# Nanobody edits at the surface of RIBF1

The target is chloroplastic FAD synthetase 1 (RIBF1) from Arabidopsis thaliana.

Target sequence: AEGLSPVAGGIVALGKFDALHIGHRELAIQAARIGTPYLLSFVGLAEVLGWKPRAPIVAKCDRKRVLSSWASYCGNIAPVEFEIEFASVRHLNPQQFVEKLSRELRVCGVVAGENYRFGYRASGDASELVRLCKDFGISAYIINSVMDKNQVSVNTEEEDSKSKERGQVSSTRVRHALAAGDVRYVTELLGRPHRVISRTRTQDLTSKRGRISLQTSSLLNLPPGNGVYKACSLIVGDKHPISCKVIVDTSNLYIETEEERFHNSDESQEFQLLGIEFG

Starting nanobody: ELQLVESGGGLVQAGGSLTVSCAASGFTFDYYAMGWSRQAPGKERELVAAIVSGGSTWYADTVKGRFTISRDNAKNTLYLQMNSLKPEDTAMYYCAAKPSYWKFDVSEDFDYWGQGTQVTVSG

Modelled complex:
Amino acid sequence: AEGLSPVAGGIVALGKFDALHIGHRELAIQAARIGTPYLLSFVGLAEVLGWKPRAPIVAKCDRKRVLSSWASYCGNIAPVEFEIEFASVRHLNPQQFVEKLSRELRVCGVVAGENYRFGYRASGDASELVRLCKDFGISAYIINSVMDKNQVSVNTEEEDSKSKERGQVSSTRVRHALAAGDVRYVTELLGRPHRVISRTRTQDLTSKRGRISLQTSSLLNLPPGNGVYKACSLIVGDKHPISCKVIVDTSNLYIETEEERFHNSDESQEFQLLGIEFG
Amino acid sequence: ELQLVESGGGLVQAGGSLTVSCAASGFTFDYYAMGWSRQAPGKERELVAAIVSGGSTWYADTVKGRFTISRDNAKNTLYLQMNSLKPEDTAMYYCAAKPSYWKFDVSEDFDYWGQGTQVTVSG
């Protein structure tokens, strides 16, 4: 009894979409050139494999906003995430995985980066993906790595040690840049300002002497490293962003704004979501 | 808890061979991609080889054909066999690990590093 899968007839981008950085966006753009774009994600990996969980780069609740912002690059079709439980694919070799894409999910094509590895114990590579897709009657498109082009020229010869690498855009590079507090570079890698989401008690949104104090434990995703960030925006509900300065330390995040008419959201709720954009 | 301990470095003549190894503990070795990076004085750290859980390998162009990465999952040990060594191979060699079982992208940096073992190629 086979029904249509949610991704039937679509083009799925394959990868690890934790950061939704410009390299991930390029995969979505290429999928959209071919058909209806999906991002295929696995859920449950850490639980199945016993890995230590890591704070996400993009808050789960913020992912749809980011993907919606890609619609202008994708022919006015925002890509949609499709999740597969890792337990259901964990033991599939590369051929069995491509068979699942073709026969169960009924996708029309896939898009993957040139360094992609997949299948049981990462045994398949991009050339094998292309071969297997041909065997199972689905299209495969291998996309070259996205490079950090802002760093190509002037910074390499006469600059300091920071010119080391402006190579391939990656989630690891985003995490390192965040840890270093380099929010301008994070913006370049993501193609957008980094937004941190806090689940904040409504009572804590009341400014004391122009300062809101939050615990870092209330953050739903990875903040930048300890430091002072002068060009930030505070987003409360549907209101216009409020300019602010943000101070990040190990235990706390302090938001300072010059605007005294800062308003709370719906006070009937005990908690609400607060957005903080860096840069 | 997670530990990566390199050994086997030393002084070797140009054209010679050397094997460095890395003993891993504190994690399920089979669920990690492993690699070797090196850092020469005054230079940036460079990934020279990587190997996934299933045995597939990657090599930097500068070492391809001369270096062989391997892993022994039963002994939780990573190896790098270095042949035809050149003075340019002189560097501190670091063992690296990244959680990666079902998929792996060699362009991503590794998450965990050892303290390194020095390889010096003279002549």
């Amino acid at each position: 009894a086979e029904g249509l899968s949610p991704v039937a007839g679509g083009i799925v981008a394959l990868g690890k979409f934790d950061a939704l950085h410009i390299g991930h966006r390029e995969l979505a753009i290429q999928a959209a050139r071919i058909g209806t774009p999906y991002l295929l994600s696995f859920v449950g990996l850490a639980e199945v494999l016993g890995w230590k969980p890591r704070a996400p780069i993009v808050a789960k609740c913020d992912r749809k906003r980011v993907l919606s912002s890609w619609a202008s690059y994708c022919g006015n079709i925002a890509p949609v995430e499709f999740e597969i439980e890792f337990a259901s694919v964990r033991h599939l070799n590369p051929q069995q995985f491509v068979e699942k894409l073709s026969r169960e999910l009924r996708v029309c094509g896939v898009v993957a980066g040139e360094n992609y590895r997949f299948g049981y114990r990462a045994s398949g590579d991009a050339s094998e993906l292309v071969r297997l897709c041909k065997d199972f009657g689905i299209s495969a498109y291998i996309i070259n790595s996205v490079m950090d082009k802002n760093q190509v020229s002037v910074n390499t010869e006469e600059e300091d040690s920071k010119s080391k690498e402006r190579g391939q855009v990656s989630s690891t590079r985003v995490r390192h840049a965040l840890a270093a507090g380099d929010v301008r570079y994070v913006t370049e890698l993501l193609g957008r300002p980094h937004r941190v989401i806090s689940r904040t008690r409504t009572q804590d949104l009341t400014s004391k002497r122009g300062r809101i104090s939050l615990q870092t434990s209330s953050l739903l995703n990875l903040p930048p490293g300890n430091g002072v960030y002068k060009a930030c925006s505070l987003i409360v509900g549907d209101k216009h962003p409020i300019s602010c300065k943000v101070i990040v330390d190990t235990s706390n995040l302090y938001i300072e704004t010059e605007e005294e008419r800062f308003h709370n959201s719906d006070e009937s709720q005990e908690f609400q979501l607060l957005g903080i954009e860096f840069g | 808890e997670l530990q990566l301990v390199e050994s086997g470095g030393g002084l070797v003549q140009a054209g010679g061979s050397l094997t460095v190894s890395c003993a891993a503990s504190g994690f399920t070795f089979d669920y990690y991609a492993m690699g070797w990076s090196r850092q020469a004085p005054g230079k940036e750290r460079e990934l020279v080889a990587a190997i996934v859980s299933g045995g597939s390998t990657w090599y930097a162009d500068t070492v391809k054909g001369r270096f062989t990465i391997s892993r022994d999952n039963a002994k939780n040990t990573l190896y790098l066999q270095m042949n035809s060594l050149k003075p340019e191979d002189t560097a501190m060699y670091y063992c690296a690990a990244k959680p990666s079982y079902w998929k792996f992208d060699v362009s991503e940096d590794f998450d965990y590093w050892g303290q390194g073992t020095q390889v010096t190629v003279s002549g």

All structures and binding effects here are computed, and it would take experiments to confirm them.

## The CDR3 and CDR2 loops

Problem: What does V106T, in the binder's CDR3, do to the starting design?

Solution: Predicted affinity falls sharply. Valine rests against target N115, whereas the mutant cannot be placed reliably. Threonine has a similar shape but trades a methyl for a hydroxyl, which suggests that this position needs a nonpolar side chain.

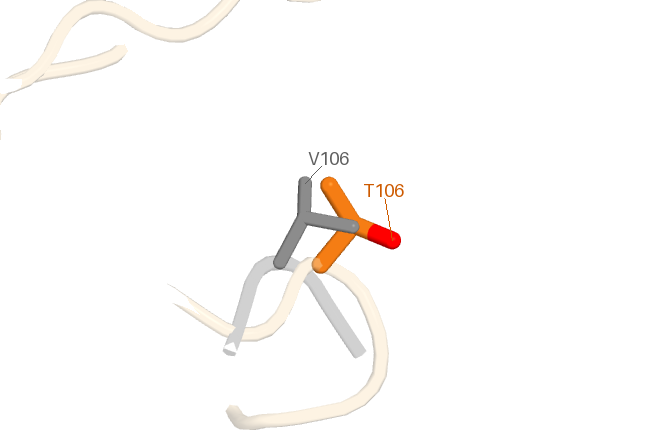
V106T is shown with the old binder laid onto the new pose, the old side chain gray and the new one orange, and no target residue (blue in other close-ups) near enough to draw. Throughout, dashed lines are the polar contacts of just the one model drawn; only those that persist from model to model count as bonds in the text.

Problem: How does G54D, in CDR2, compare with the start?

Solution: It is a poorer predicted binder. Glycine shares a backbone hydrogen bond with target R121, and the mutant's pose is uncertain. Aspartate might seem a natural partner for arginine, but the loop may depend on glycine's small size or flexibility.

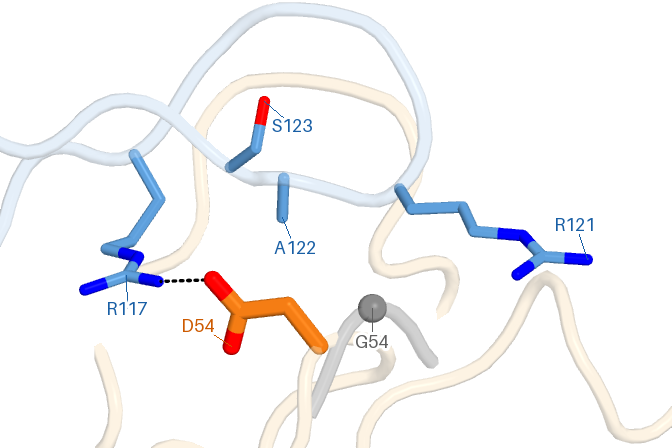
G54D is shown with target R117, R121, A122 and S123.

Problem: What follows from S100M in CDR3?

Solution: Predicted affinity falls, so the start remains the best design so far. Serine only grazes target W51, and the mutant has no dependable pose. Crowding is possible, but the contacts do not establish a cause.

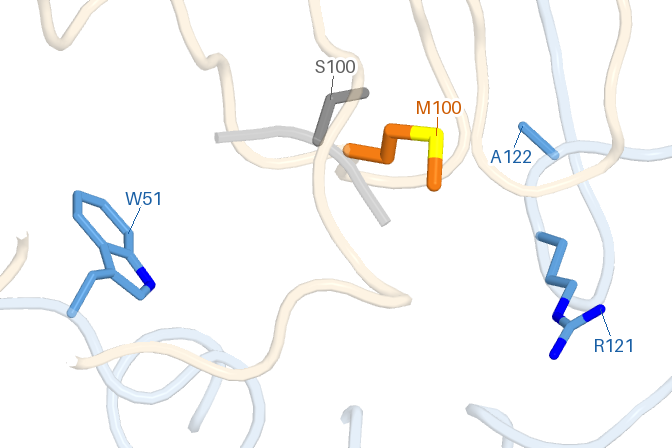
S100M is shown with target W51, R121 and A122.

Problem: Back at binder position 106, how does V106I fare?

Solution: Predicted affinity rises, and the edit is carried forward. Isoleucine keeps the contact with target N115, adds a backbone hydrogen bond to it and reaches target R117. Taken with V106T, this suggests that extra nonpolar surface helps seat CDR3 against this target loop.

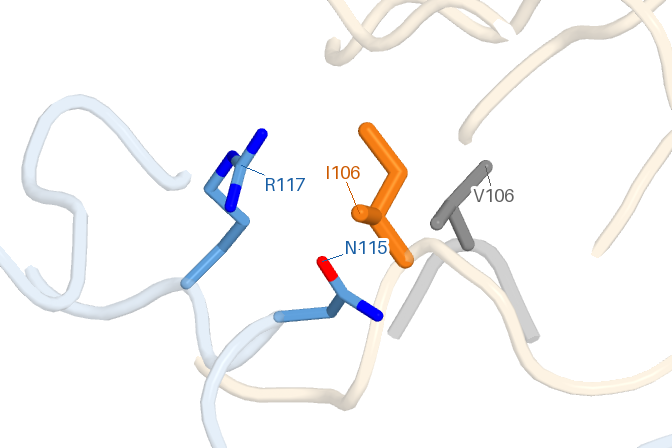
V106I is shown with target N115 and R117.

Problem: With I106 in place, what does V52M do in CDR2?

Solution: This mutant is a poorer predicted binder. Like valine, methionine lies against target A122, so its length brings no new partner. Binder Y31 loses contact with target W51, and binder W102 loses its hydrogen bonds to target V89 and R90. The longer side chain may disturb the wider fit.

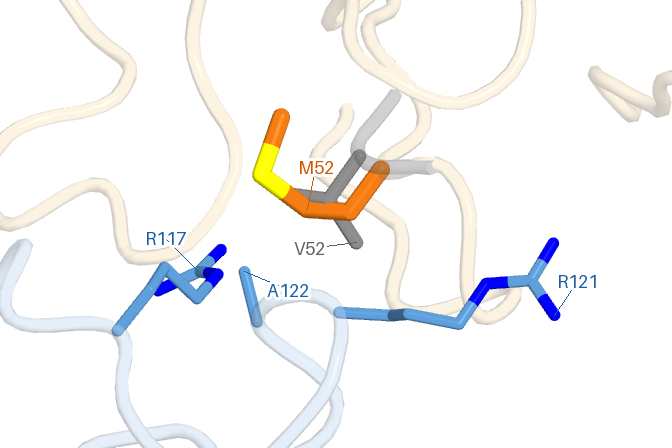
V52M is shown with target R117, R121 and A122.

## The aromatic and polar contacts of CDR3

Problem: What happens when W102F shrinks an aromatic side chain in CDR3?

Solution: Predicted affinity holds about steady, and tryptophan stays. Phenylalanine occupies the same largely hydrophobic pocket, lined by target F42, F86, V89 and F97. It lacks tryptophan's hydrogen bonds to the backbone of target V89 and R90, so these seem dispensable while the pocket is filled.

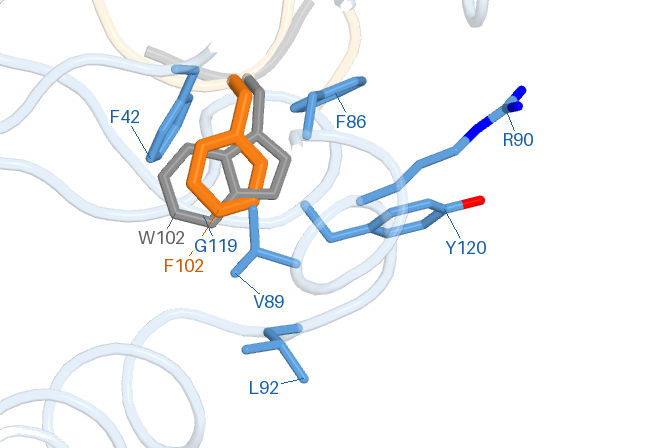
W102F is shown with target residues including F42, F86, V89 and R90.

Problem: Farther along CDR3, what is the effect of S107M?

Solution: Predicted affinity is essentially unchanged, and the edit is set aside. Serine hydrogen-bonds to target N115 and Q168, which methionine merely brushes. The binder shifts, losing contacts made by its Y31 while bringing its S56 against target R117 and its K98 against target W51. These gains may offset the losses.

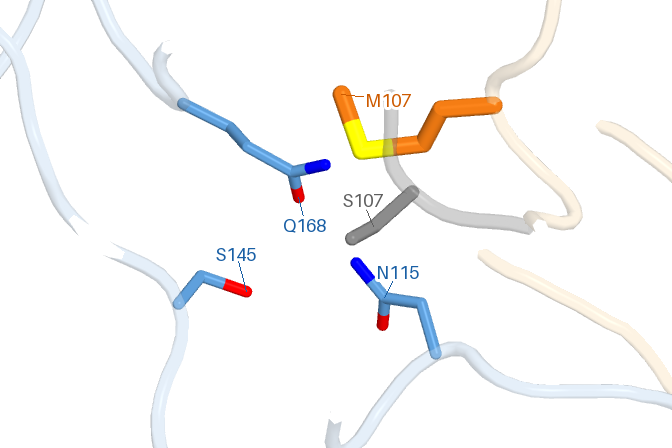
S107M is shown with target N115, S145 and Q168.

Problem: How does the design respond to Y101S in CDR3?

Solution: It becomes a far poorer predicted binder. Tyrosine nestles against target L49, W51, Y120 and R121 and shares a backbone hydrogen bond with target A122. With serine, no trustworthy pose emerges, probably because so small a side chain cannot replace the ring's broad packing.

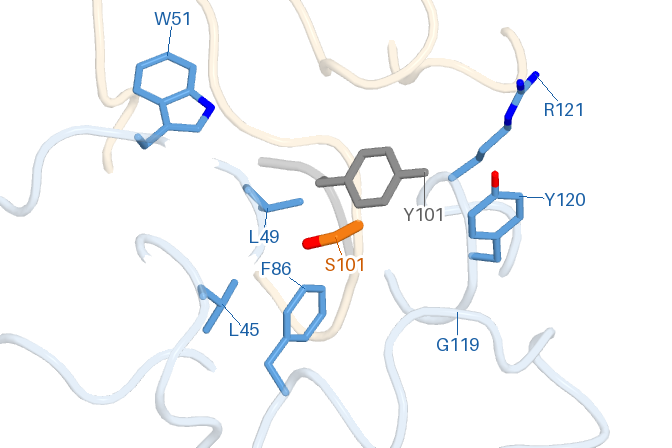
Y101S is shown with target residues including L49, W51, Y120 and R121.

## CDR2 and the target loop around R121

Problem: What does V52T in CDR2 do to the best design so far, which still carries only V106I?

Solution: Predicted affinity rises greatly, and the edit is kept. Threonine preserves valine's contact with target A122, adds one with R117 and hydrogen-bonds to the target backbone at R121 and A122. Unlike methionine, it stays compact and offers a hydroxyl, which likely suits the loop's exposed peptide groups. The same swap thus has opposite predicted effects at binder positions 52 and 106.

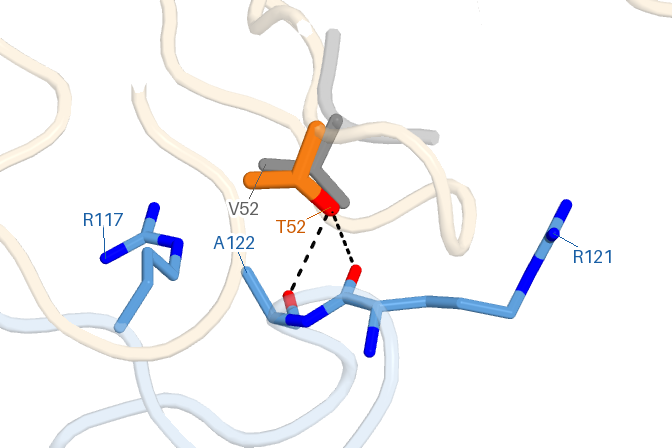
V52T is shown with target R117, R121 and A122.

Problem: Next door in CDR2, how does S53W fare?

Solution: Predicted affinity falls steeply. Serine sits against target R121 and hydrogen-bonds to it through its own backbone, while the mutant's placement is unreliable. There is probably too little room for tryptophan where the two loops meet.

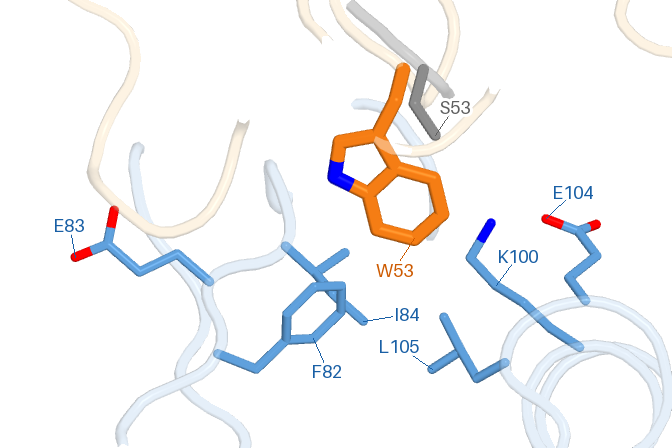
S53W is shown with the old binder laid onto the new pose, alongside target F82, E83, I84, K100, E104 and L105.

Problem: What comes of lengthening a polar CDR2 side chain with S56Q?

Solution: The result is a much poorer predicted binder. Serine hydrogen-bonds to target R117. Glutamine gives up that bond, instead lying along target R117, S123, G124 and D125 and bonding to the S123 backbone. Binder Y31 also loses its contacts with target W51 and R90, so the added local contacts appear to come at the expense of the overall fit.

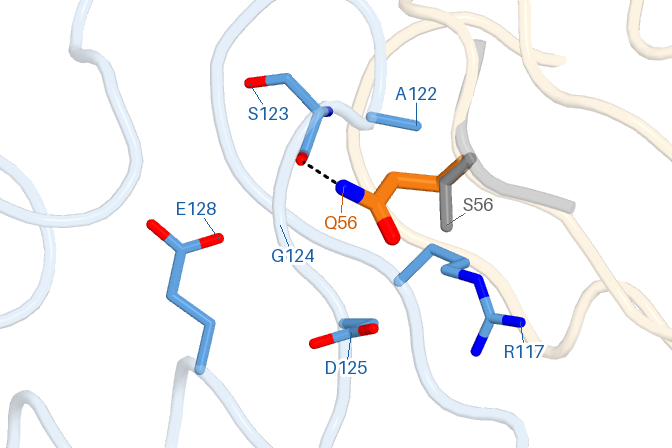
S56Q is shown with target residues including R117, S123, G124 and D125.

## Around target R117 and the hydrophobic pocket

Problem: What happens when K103G removes a CDR3 side chain?

Solution: Predicted affinity rises slightly, and the edit joins V106I and V52T. Lysine touches target F42, Y116 and F118 and hydrogen-bonds to the backbone of target G15 and L40. Glycine instead forms a backbone hydrogen bond with target R117. Not having to bury a charge among aromatic rings may narrowly outweigh the lost contacts.

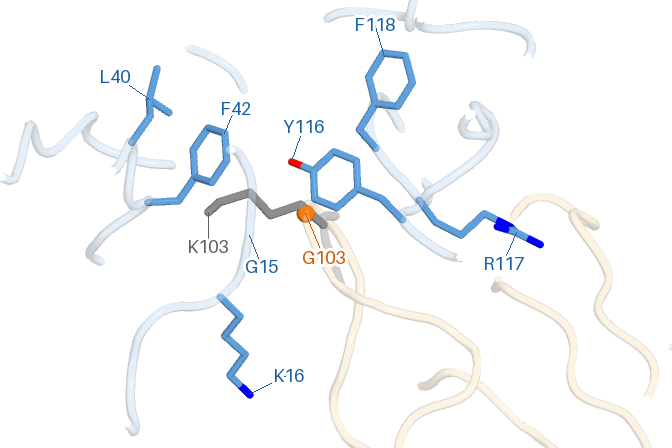
K103G is shown with target residues including G15, L40, F42, Y116 and R117.

Problem: Beside the new glycine, what does W102L do?

Solution: Predicted affinity barely moves, and tryptophan is retained. Leucine still meets target F42, F86 and G119 but no longer reaches V89, R90, L92, F97 or Y120. Together with W102F, this suggests that hydrophobic character matters more here than an aromatic ring.

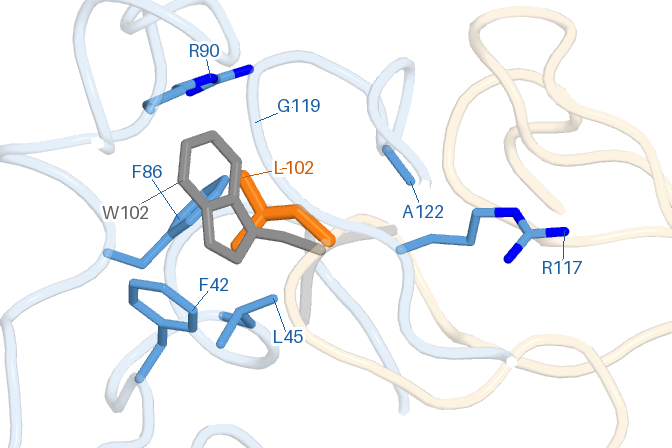
W102L is shown with target residues including F42, F86, R90 and G119.

Problem: Returning to CDR2, how does S56Y compare with the best design so far?

Solution: It is a poorer predicted binder. Tyrosine leans on target R117, A122 and S123 but lacks serine's hydrogen bond to R117. Binder T52 also loses its contact with target R117 and its bond to A122. As with glutamine, a larger side chain seems to unsettle nearby interactions.

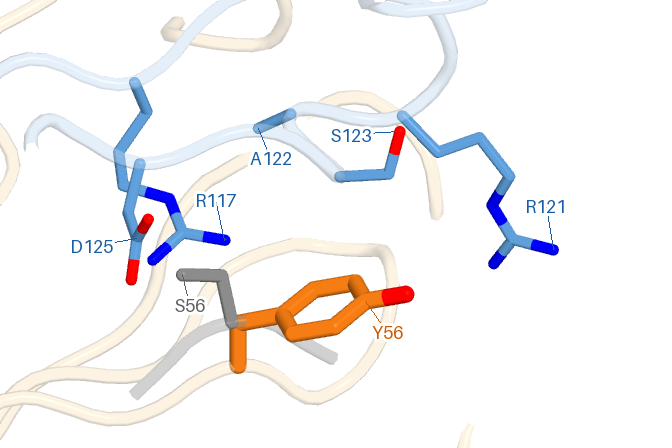
S56Y is shown with target R117, R121, A122, S123 and D125.

## The whole interface

The best design overall carries V52T, K103G and V106I. It is a far better predicted binder than the start, and its interface is modelled with confidence.

Final sequence: ELQLVESGGGLVQAGGSLTVSCAASGFTFDYYAMGWSRQAPGKERELVAAITSGGSTWYADTVKGRFTISRDNAKNTLYLQMNSLKPEDTAMYYCAAKPSYWGFDISEDFDYWGQGTQVTVSG

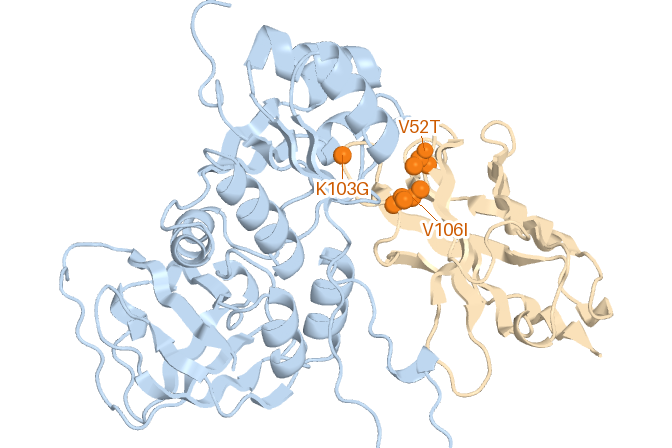
The final complex is shown with the target pale blue, the binder pale orange and the side chains that differ from the start as orange spheres.

The predictions favor a binder whose CDR2 and CDR3 fit closely along the target loop from N115 to A122, with hydrogen bonds to its backbone. In CDR2, that means threonine at 52, glycine at 54 and small serines at 53 and 56. In CDR3, they favor tyrosine at 101 against target L49 and W51, isoleucine at 106 against target N115 and R117, and, slightly, glycine at 103. The pocket at target F42 and F86 takes tryptophan, phenylalanine or leucine at binder position 102 about equally well, and binder position 107 tolerates serine or methionine.

The predicted liabilities in the binder are added bulk at 52, 53, 56 or 100, aspartate at 54, loss of the ring at 101 and polar threonine at 106.